# A nanobody against the UPF0235 protein HKO70_01645

The target was HKO70_01645, a small UPF0235 protein from Acidimicrobiia. The site took in a helix, a β-strand near the N-terminus and a nearby loop.

Target sequence: MADPLRFEVRVRPRARSTSVGGTWGPADALVVSVTAPAVDGQGNRAVLKLLASALHVRPRQLSIASGAHHRSKVIELSDPPPGTRDRLEHLRVDPG

Starting nanobody: QVQLVESGGGLVQAGGSLRLSCAASGFTISGYLARWYRQAPGKEREWVAAITSESGLPYYADSVKGRFTISRDNAKNTVYLQMNSLKPEDTAVYYCNVVRGFIDEGYENYWGQGTQVTVSA

The predicted pose of the binder on its target:
């Protein structure tokens, strides 16, 4: 069982379409665009679903470690499969 | 002291080649995403290439695909950019960047000072 990975995301709410990619701010937070509001349970579920798809992991492996009510969130990925670091790094360099 | 130093820039005719190096000191690059950016006078800095930390997978901007190759040598603590078929449009200051963006490992983001590449027609 691999150690969890924790990384920052920046959520862009009420976007025209959903996407994952690119970075925001000095900490290179991964940008996640959703059509829902960023700060409620519906928005949070949309963010986790998009991240799971982009990282090729199951949604239940992802949780919001902090920032559930903020656009800037810390995501925790439990039991990350091999290659997950590379996949996250790729999403950060691809501006979407 | 943590430092990234680019070298290998210079003046070259169109169609020529250059190899840039980015040597790290004071830390080990093996856990970092490595990237090259460039900035031409009067323009915004733009991403050129990246190579991932775990498997060393390379990625490129569309403008350089097929002409540039990024690589890393973790034993030499160095990142490279091989630039072939150079065009005047490639003229810029080239910057090396390394980043580690996972919270439990500490966020670290280092930039070099840049090396000038000038491609004459």
């Amino acid at each position: 069982m691999a150690d969890p990975l924790r990384f920052e995301v920046r959520v862009r709410p009420r976007a025209r379409s959903t996407s994952v990619g690119g970075t925001w701010g000095p900490a290179d937070a991964l940008v996640v665009s959703v059509t829902a509001p960023a700060v409620d349970g519906q928005g949070n579920r949309a963010v986790l679903k998009l991240l799971a798809s982009a990282l090729h992991v199951r949604p239940r492996q992802l949780s919001i470690a902090s920032g559930a009510h903020h656009r800037s969130k810390v995501i925790e990925l439990s039991d990350p499969p091999p290659g997950t670091r590379d996949r996250l790094e790729h999403l950060r360099v691809d501006p979407g | 002291q943590v430092q990234l130093v680019e070298s290998g820039g210079g003046l070259v005719q169109a169609g020529g080649s250059l190899r840039l190096s980015c040597a790290a000191s004071g830390f080990t690059i093996s856990g970092y995403l490595a990237r090259w950016y460039r900035q031409a006078p009067g323009k915004e800095r733009e991403w050129v290439a990246a190579i991932t930390s775990e498997s060393g997978l390379p990625y490129y901007a569309d403008s350089v695909k097929g002409r540039f190759t990024i690589s890393r040598d973790n034993a030499k603590n160095t990142v490279y950019l091989q630039m072939n078929s150079l065009k005047p449009e490639d003229t810029a200051v080239y910057y090396c960047n390394v980043v580690r963006g996972f919270i439990d490992e500490g966020y670290e983001n280092y930039w070099g000072q840049g090396t000038q590449v000038t491609v004459s027609a």

All structures and changes in binding were computed, and none was measured. Numbering runs sequentially along each chain and follows no antibody scheme. Each round tested one nanobody mutation against the reference, the best design up to that point.

In the starting model, CDR2 lay against target Asp86, Glu89 and His90 on the helix, while CDR3 reached the strand at Arg6 and the loop at Pro26.

## The target's loop, helix and strand

The first round tested p.Arg35Asn in CDR1, which on this prediction would make binding little different. Arg35 had formed a salt bridge with target Asp28, whereas the shorter, neutral asparagine only grazed target Val93. Nanobody Tyr107 picked up a hydrogen bond and packing with Asp28, which may have compensated. Arg35 stayed.

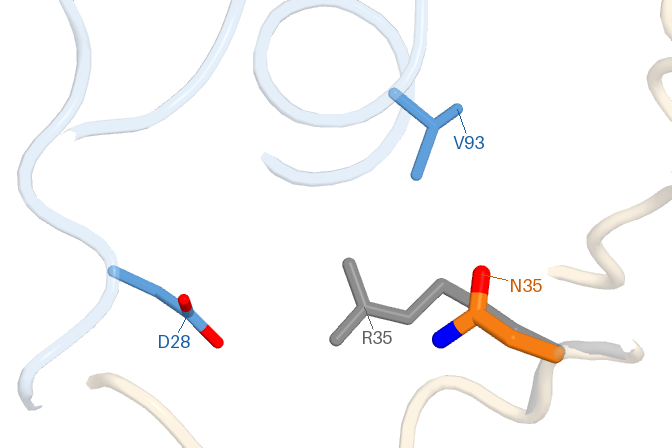
The p.Arg35Asn mutation near target Asp28 and Val93, with the old side chain gray, the new one orange and target residues blue. Only one of the repeated predictions is pictured each time, with dashes for its possible hydrogen bonds; the text follows the consensus of the predictions, so the two can differ.

Next, p.Thr52Tyr in CDR2 was expected to weaken binding. Thr52 had packed against target Asp86 and hydrogen-bonded to it. Tyrosine spread across Asp86, Glu89 and His90 and bonded to His90 instead, while nanobody Leu57 came off Asp86. The wider reach apparently did not replace the threonine's close fit, and the mutation was dropped.

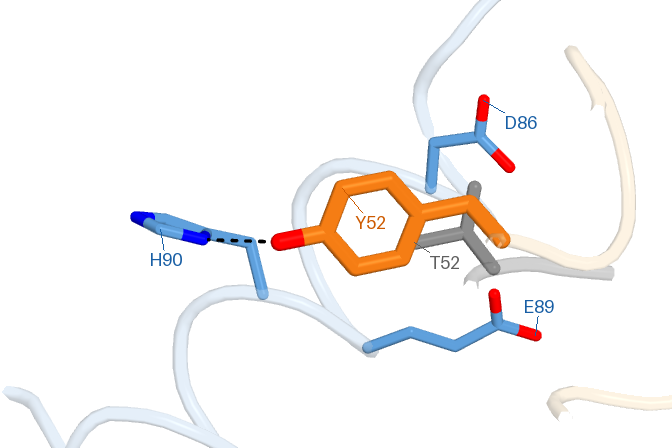
The p.Thr52Tyr mutation with target Asp86, Glu89 and His90.

With p.Ile103Tyr in CDR3, the nanobody was predicted to bind about as avidly as the reference. Both side chains packed on target Arg6, Phe7 and Val74. The main-chain hydrogen bond to Arg6 disappeared, as did that from nanobody Gly101 to target Arg92, but neighbouring Phe102 gained packing on Phe7 and Arg92. Gains and losses seemed to cancel, and Ile103 remained.

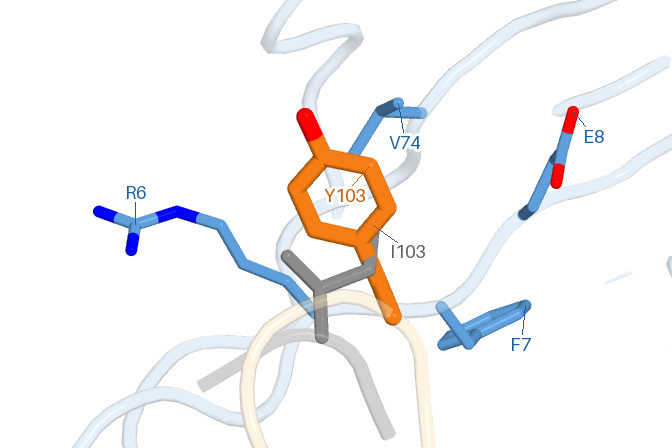
The p.Ile103Tyr mutation with target Arg6, Phe7, Glu8 and Val74.

For p.Tyr107Phe, also in CDR3, the computation gave tighter binding. Tyr107 had rested on target Pro26 and Ala27, with a hydrogen bond to the Pro26 backbone. Phenylalanine gave up that bond and packed on Ala27 and Asp28. A hydroxyl must shed water to bond at an interface, and this one may not have repaid the cost. The variant became the reference.

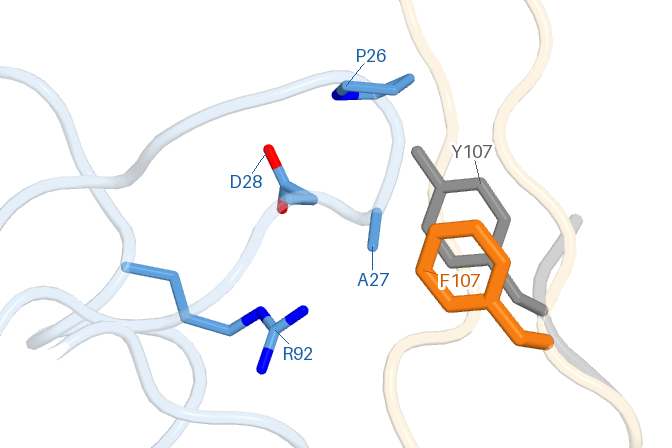
The p.Tyr107Phe mutation with target Pro26, Ala27, Asp28 and Arg92.

## Along the helix from Arg85 to Glu89

Adding p.Glu105Trp to CDR3 was predicted to make binding weaker. Glu105 had formed a salt bridge with target Arg85, while tryptophan found no stable contact, and nanobody Ile103 lost its packing on target Val74. A charge pair had been traded for a large, idle ring, which probably explained the result. Glu105 was kept.

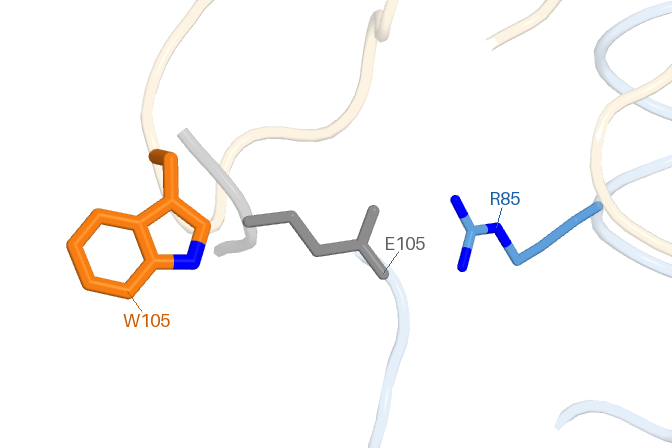
The p.Glu105Trp mutation beside target Arg85.

The following round assessed p.Ser55Glu in CDR2, and modelled binding was weaker than that of the reference. Ser55 had bonded to target Asp86 through both backbone and side chain. Glutamate kept the backbone bond but replaced the hydroxyl with a negative charge close to the aspartate. Repulsion plausibly outweighed a new salt bridge between nanobody Glu54 and target Arg85, and serine stayed.

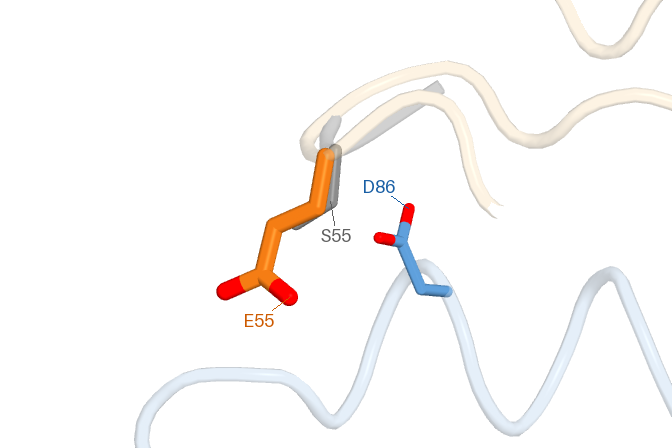
The p.Ser55Glu mutation beside target Asp86.

By prediction, p.Leu33Ala in CDR1 would make binding stronger. In the reference, Leu33 packed on target Glu89 and Arg92. Alanine touched only Glu89, and nanobody Phe107 gained packing on target Pro26. Removing a bulky, nonpolar group from beside charged residues may have eased the fit, although the contacts did not establish this. Ala33 joined Phe107 in the reference.

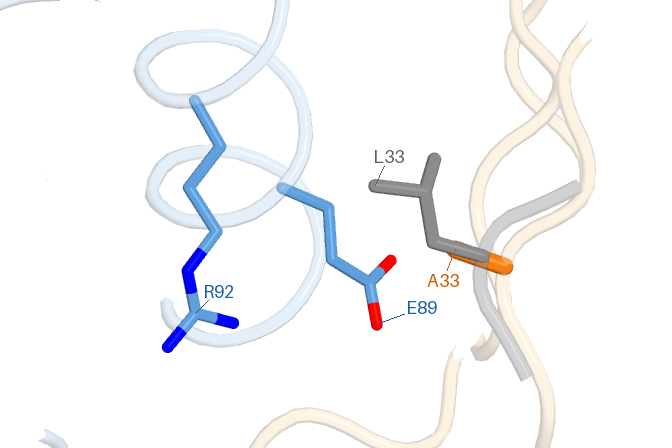
The p.Leu33Ala mutation with target Glu89 and Arg92.

Back in CDR2, p.Thr52Ile was expected to weaken binding severely. Isoleucine is β-branched like threonine, but it is larger and has no hydroxyl to offer target Asp86. The complex could not be modelled reliably, so any explanation based on the missing hydrogen bond remained tentative. The mutation was discarded.

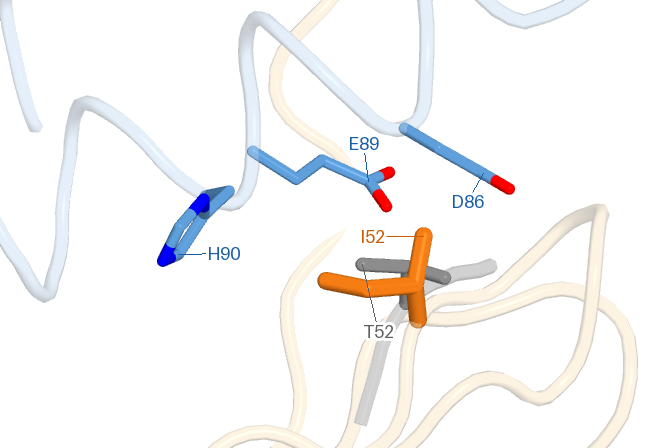
The p.Thr52Ile mutation with target Asp86, Glu89 and His90.

The nanobody carrying p.Thr52Ser was predicted to bind far less avidly than the reference. Serine still packed on target Asp86 and hydrogen-bonded to it, yet the nanobody shifted on the target. Its Ala50 left target Val93, Leu57 left Asp86, and Asn109 lost its bond to the Pro26 backbone. Together with the tyrosine and isoleucine results, this suggested that the position needed both threonine's hydroxyl and its compact, branched shape. Thr52 was retained.

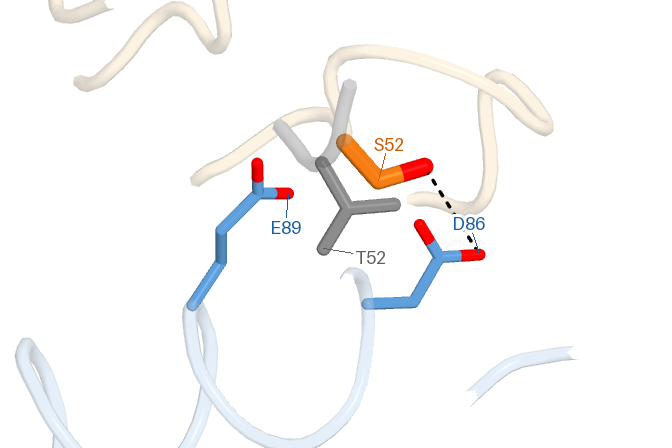
The p.Thr52Ser mutation with target Asp86 and Glu89.

## CDR3 and the flank of CDR2

The calculation for p.Gly101Trp in CDR3 gave weaker binding. Gly101 had made a backbone hydrogen bond to target Arg92, which tryptophan exchanged for packing on Asp28, Glu89 and Arg92. Nanobody Phe107 and Asn109 also lost their hold on target Pro26. The indole may have been too bulky to leave CDR3 properly seated, and glycine stayed.

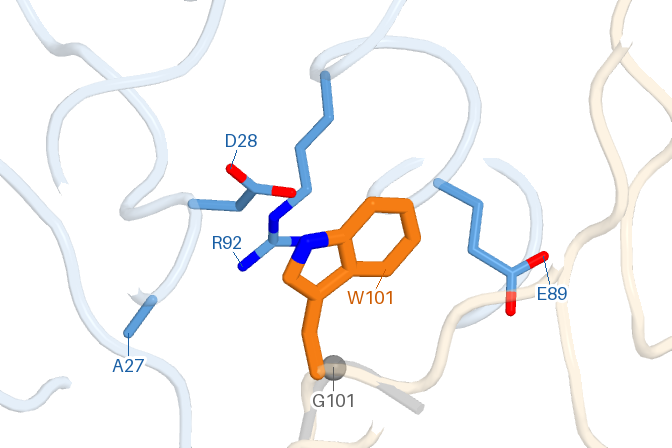
The p.Gly101Trp mutation with target Ala27, Asp28, Glu89 and Arg92.

Introducing p.Phe107Gly was predicted to make binding much the same. Phe107 had covered target Pro26, Ala27 and Asp28, whereas glycine made no lasting contact. The ring therefore seemed to contribute little overall, despite the surface it touched. With nothing gained, the reference kept Phe107.

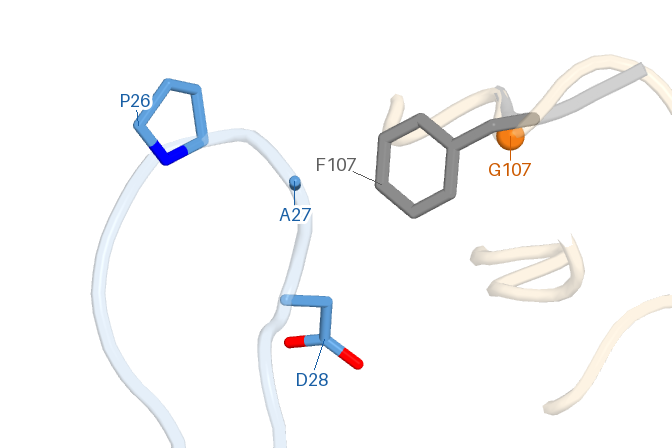
The p.Phe107Gly mutation with target Pro26, Ala27 and Asp28.

Attention then moved to p.Leu57Phe in CDR2, whose computed binding was weaker than that of the reference. Leu57 had packed on target Asp86, but phenylalanine did not settle against the target. Farther off, nanobody Asp104 lost its salt bridge with target Arg6, and Asn109 its bond to Pro26. The flat ring may have fitted less well than leucine, and it was not kept.

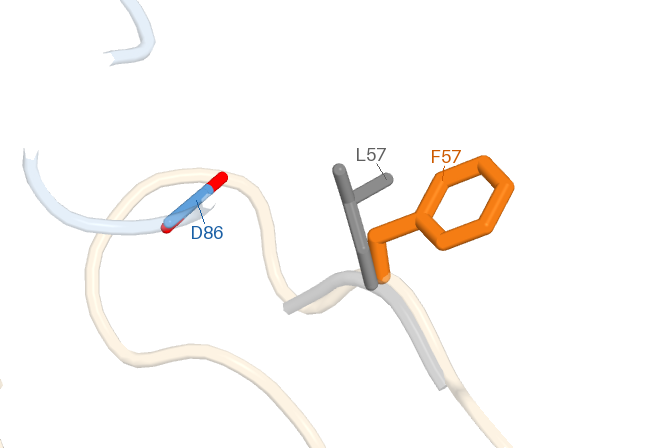
The p.Leu57Phe mutation near target Asp86.

According to the model, p.Phe107Ile would make binding stronger. Isoleucine packed only on target Ala27, where phenylalanine had spanned Pro26 to Asp28. With tyrosine worse than phenylalanine and glycine about equal to it, the extent of contact could not explain the order. A compact aliphatic side chain may simply have suited this loop better. Ile107 entered the reference alongside Ala33.

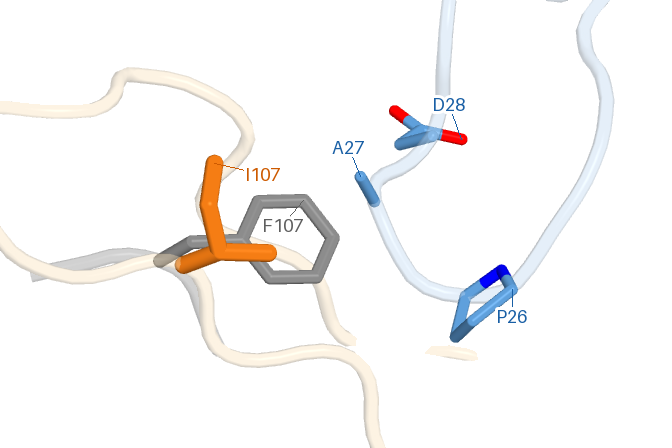
The p.Phe107Ile mutation with target Pro26, Ala27 and Asp28.

In the next round, p.Asp104Gln in CDR3 was expected to leave binding roughly as it was. The salt bridge with target Arg6 gave way to hydrogen bonds with the backbone of Pro4 and Arg6, plus packing on Leu5. A neutral amide could apparently serve this strand about as well as a charge. Asp104 remained.

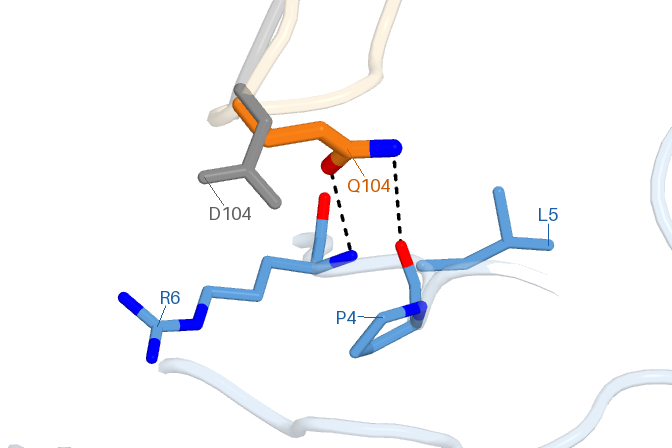
The p.Asp104Gln mutation with target Pro4, Leu5 and Arg6.

With p.Leu57Tyr in CDR2, the nanobody was modelled as binding less avidly than the reference. Like phenylalanine, tyrosine lost the packing on target Asp86 and found no steady replacement. No other contacts were lost this time, which pointed to leucine's local fit as the likely common factor. Leu57 was kept.

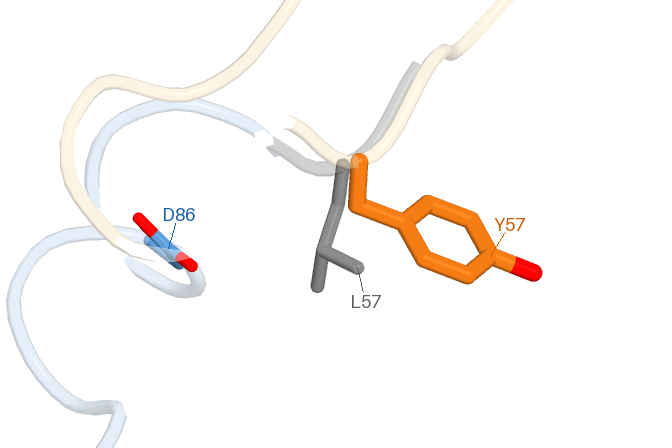
The p.Leu57Tyr mutation near target Asp86.

For p.Gly101Phe in CDR3, the computed result was weaker binding. The ring packed on target Leu88, Glu89 and Arg92, but the backbone hydrogen bond to Arg92 vanished, as it had with tryptophan. Both aromatics probably cost CDR3 a close approach or a backbone conformation that glycine allowed. The reference was unchanged.

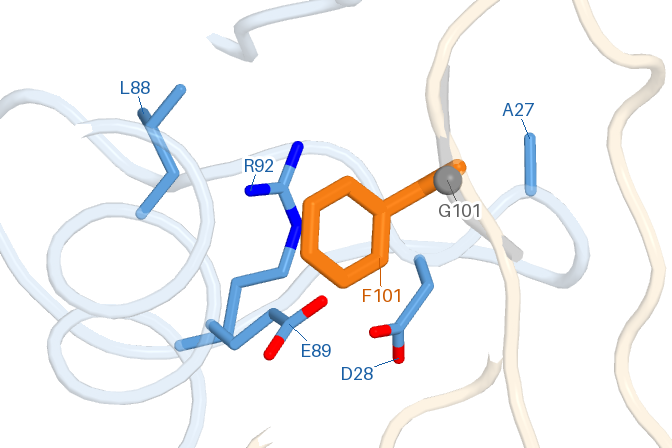
The p.Gly101Phe mutation with target Ala27, Asp28, Leu88, Glu89 and Arg92.

## The assembled interface

The best design carried p.Leu33Ala and p.Phe107Ile, the latter at a position that had begun as tyrosine. It was predicted to bind far better than the starting nanobody, and its interface was modelled with confidence.

Final nanobody: QVQLVESGGGLVQAGGSLRLSCAASGFTISGYAARWYRQAPGKEREWVAAITSESGLPYYADSVKGRFTISRDNAKNTVYLQMNSLKPEDTAVYYCNVVRGFIDEGIENYWGQGTQVTVSA

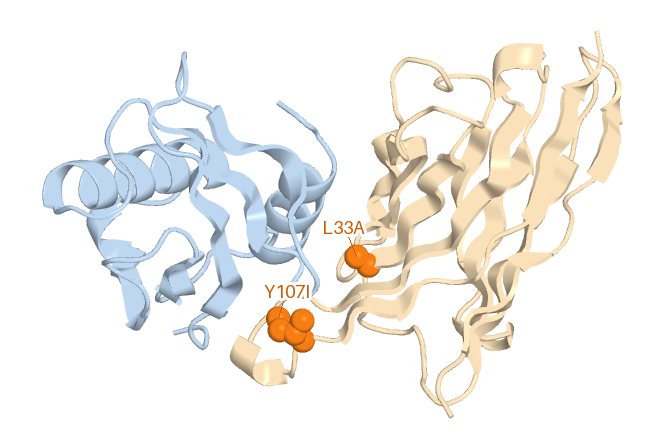
The whole final complex, with the target pale blue, the nanobody pale orange and the side chains that differ from the start as orange spheres.

The predictions favored a close, polar fit of CDR2 around target Asp86, with threonine at nanobody position 52, serine at 55 and leucine at 57. In CDR3, they favored glycine at 101 against target Arg92 and glutamate at 105 opposite Arg85. Nanobody Ser53 on target Glu89, Phe102 on Leu5 and Leu88, and Trp47 and Ala50 on Val93 also supported the modelled interface, but were never varied.

Less bulk was favored at nanobody position 33, where alanine faced target Glu89, and at 107, where isoleucine met Ala27. Positions 35, 103 and 104 each tolerated the one alternative tried. The changes to avoid, on these predictions, were any of the tested replacements for Thr52, an acid at 55 beside target Asp86, and aromatic rings at 57, 101 or 105. Touching more of this target was no guide to better predicted binding.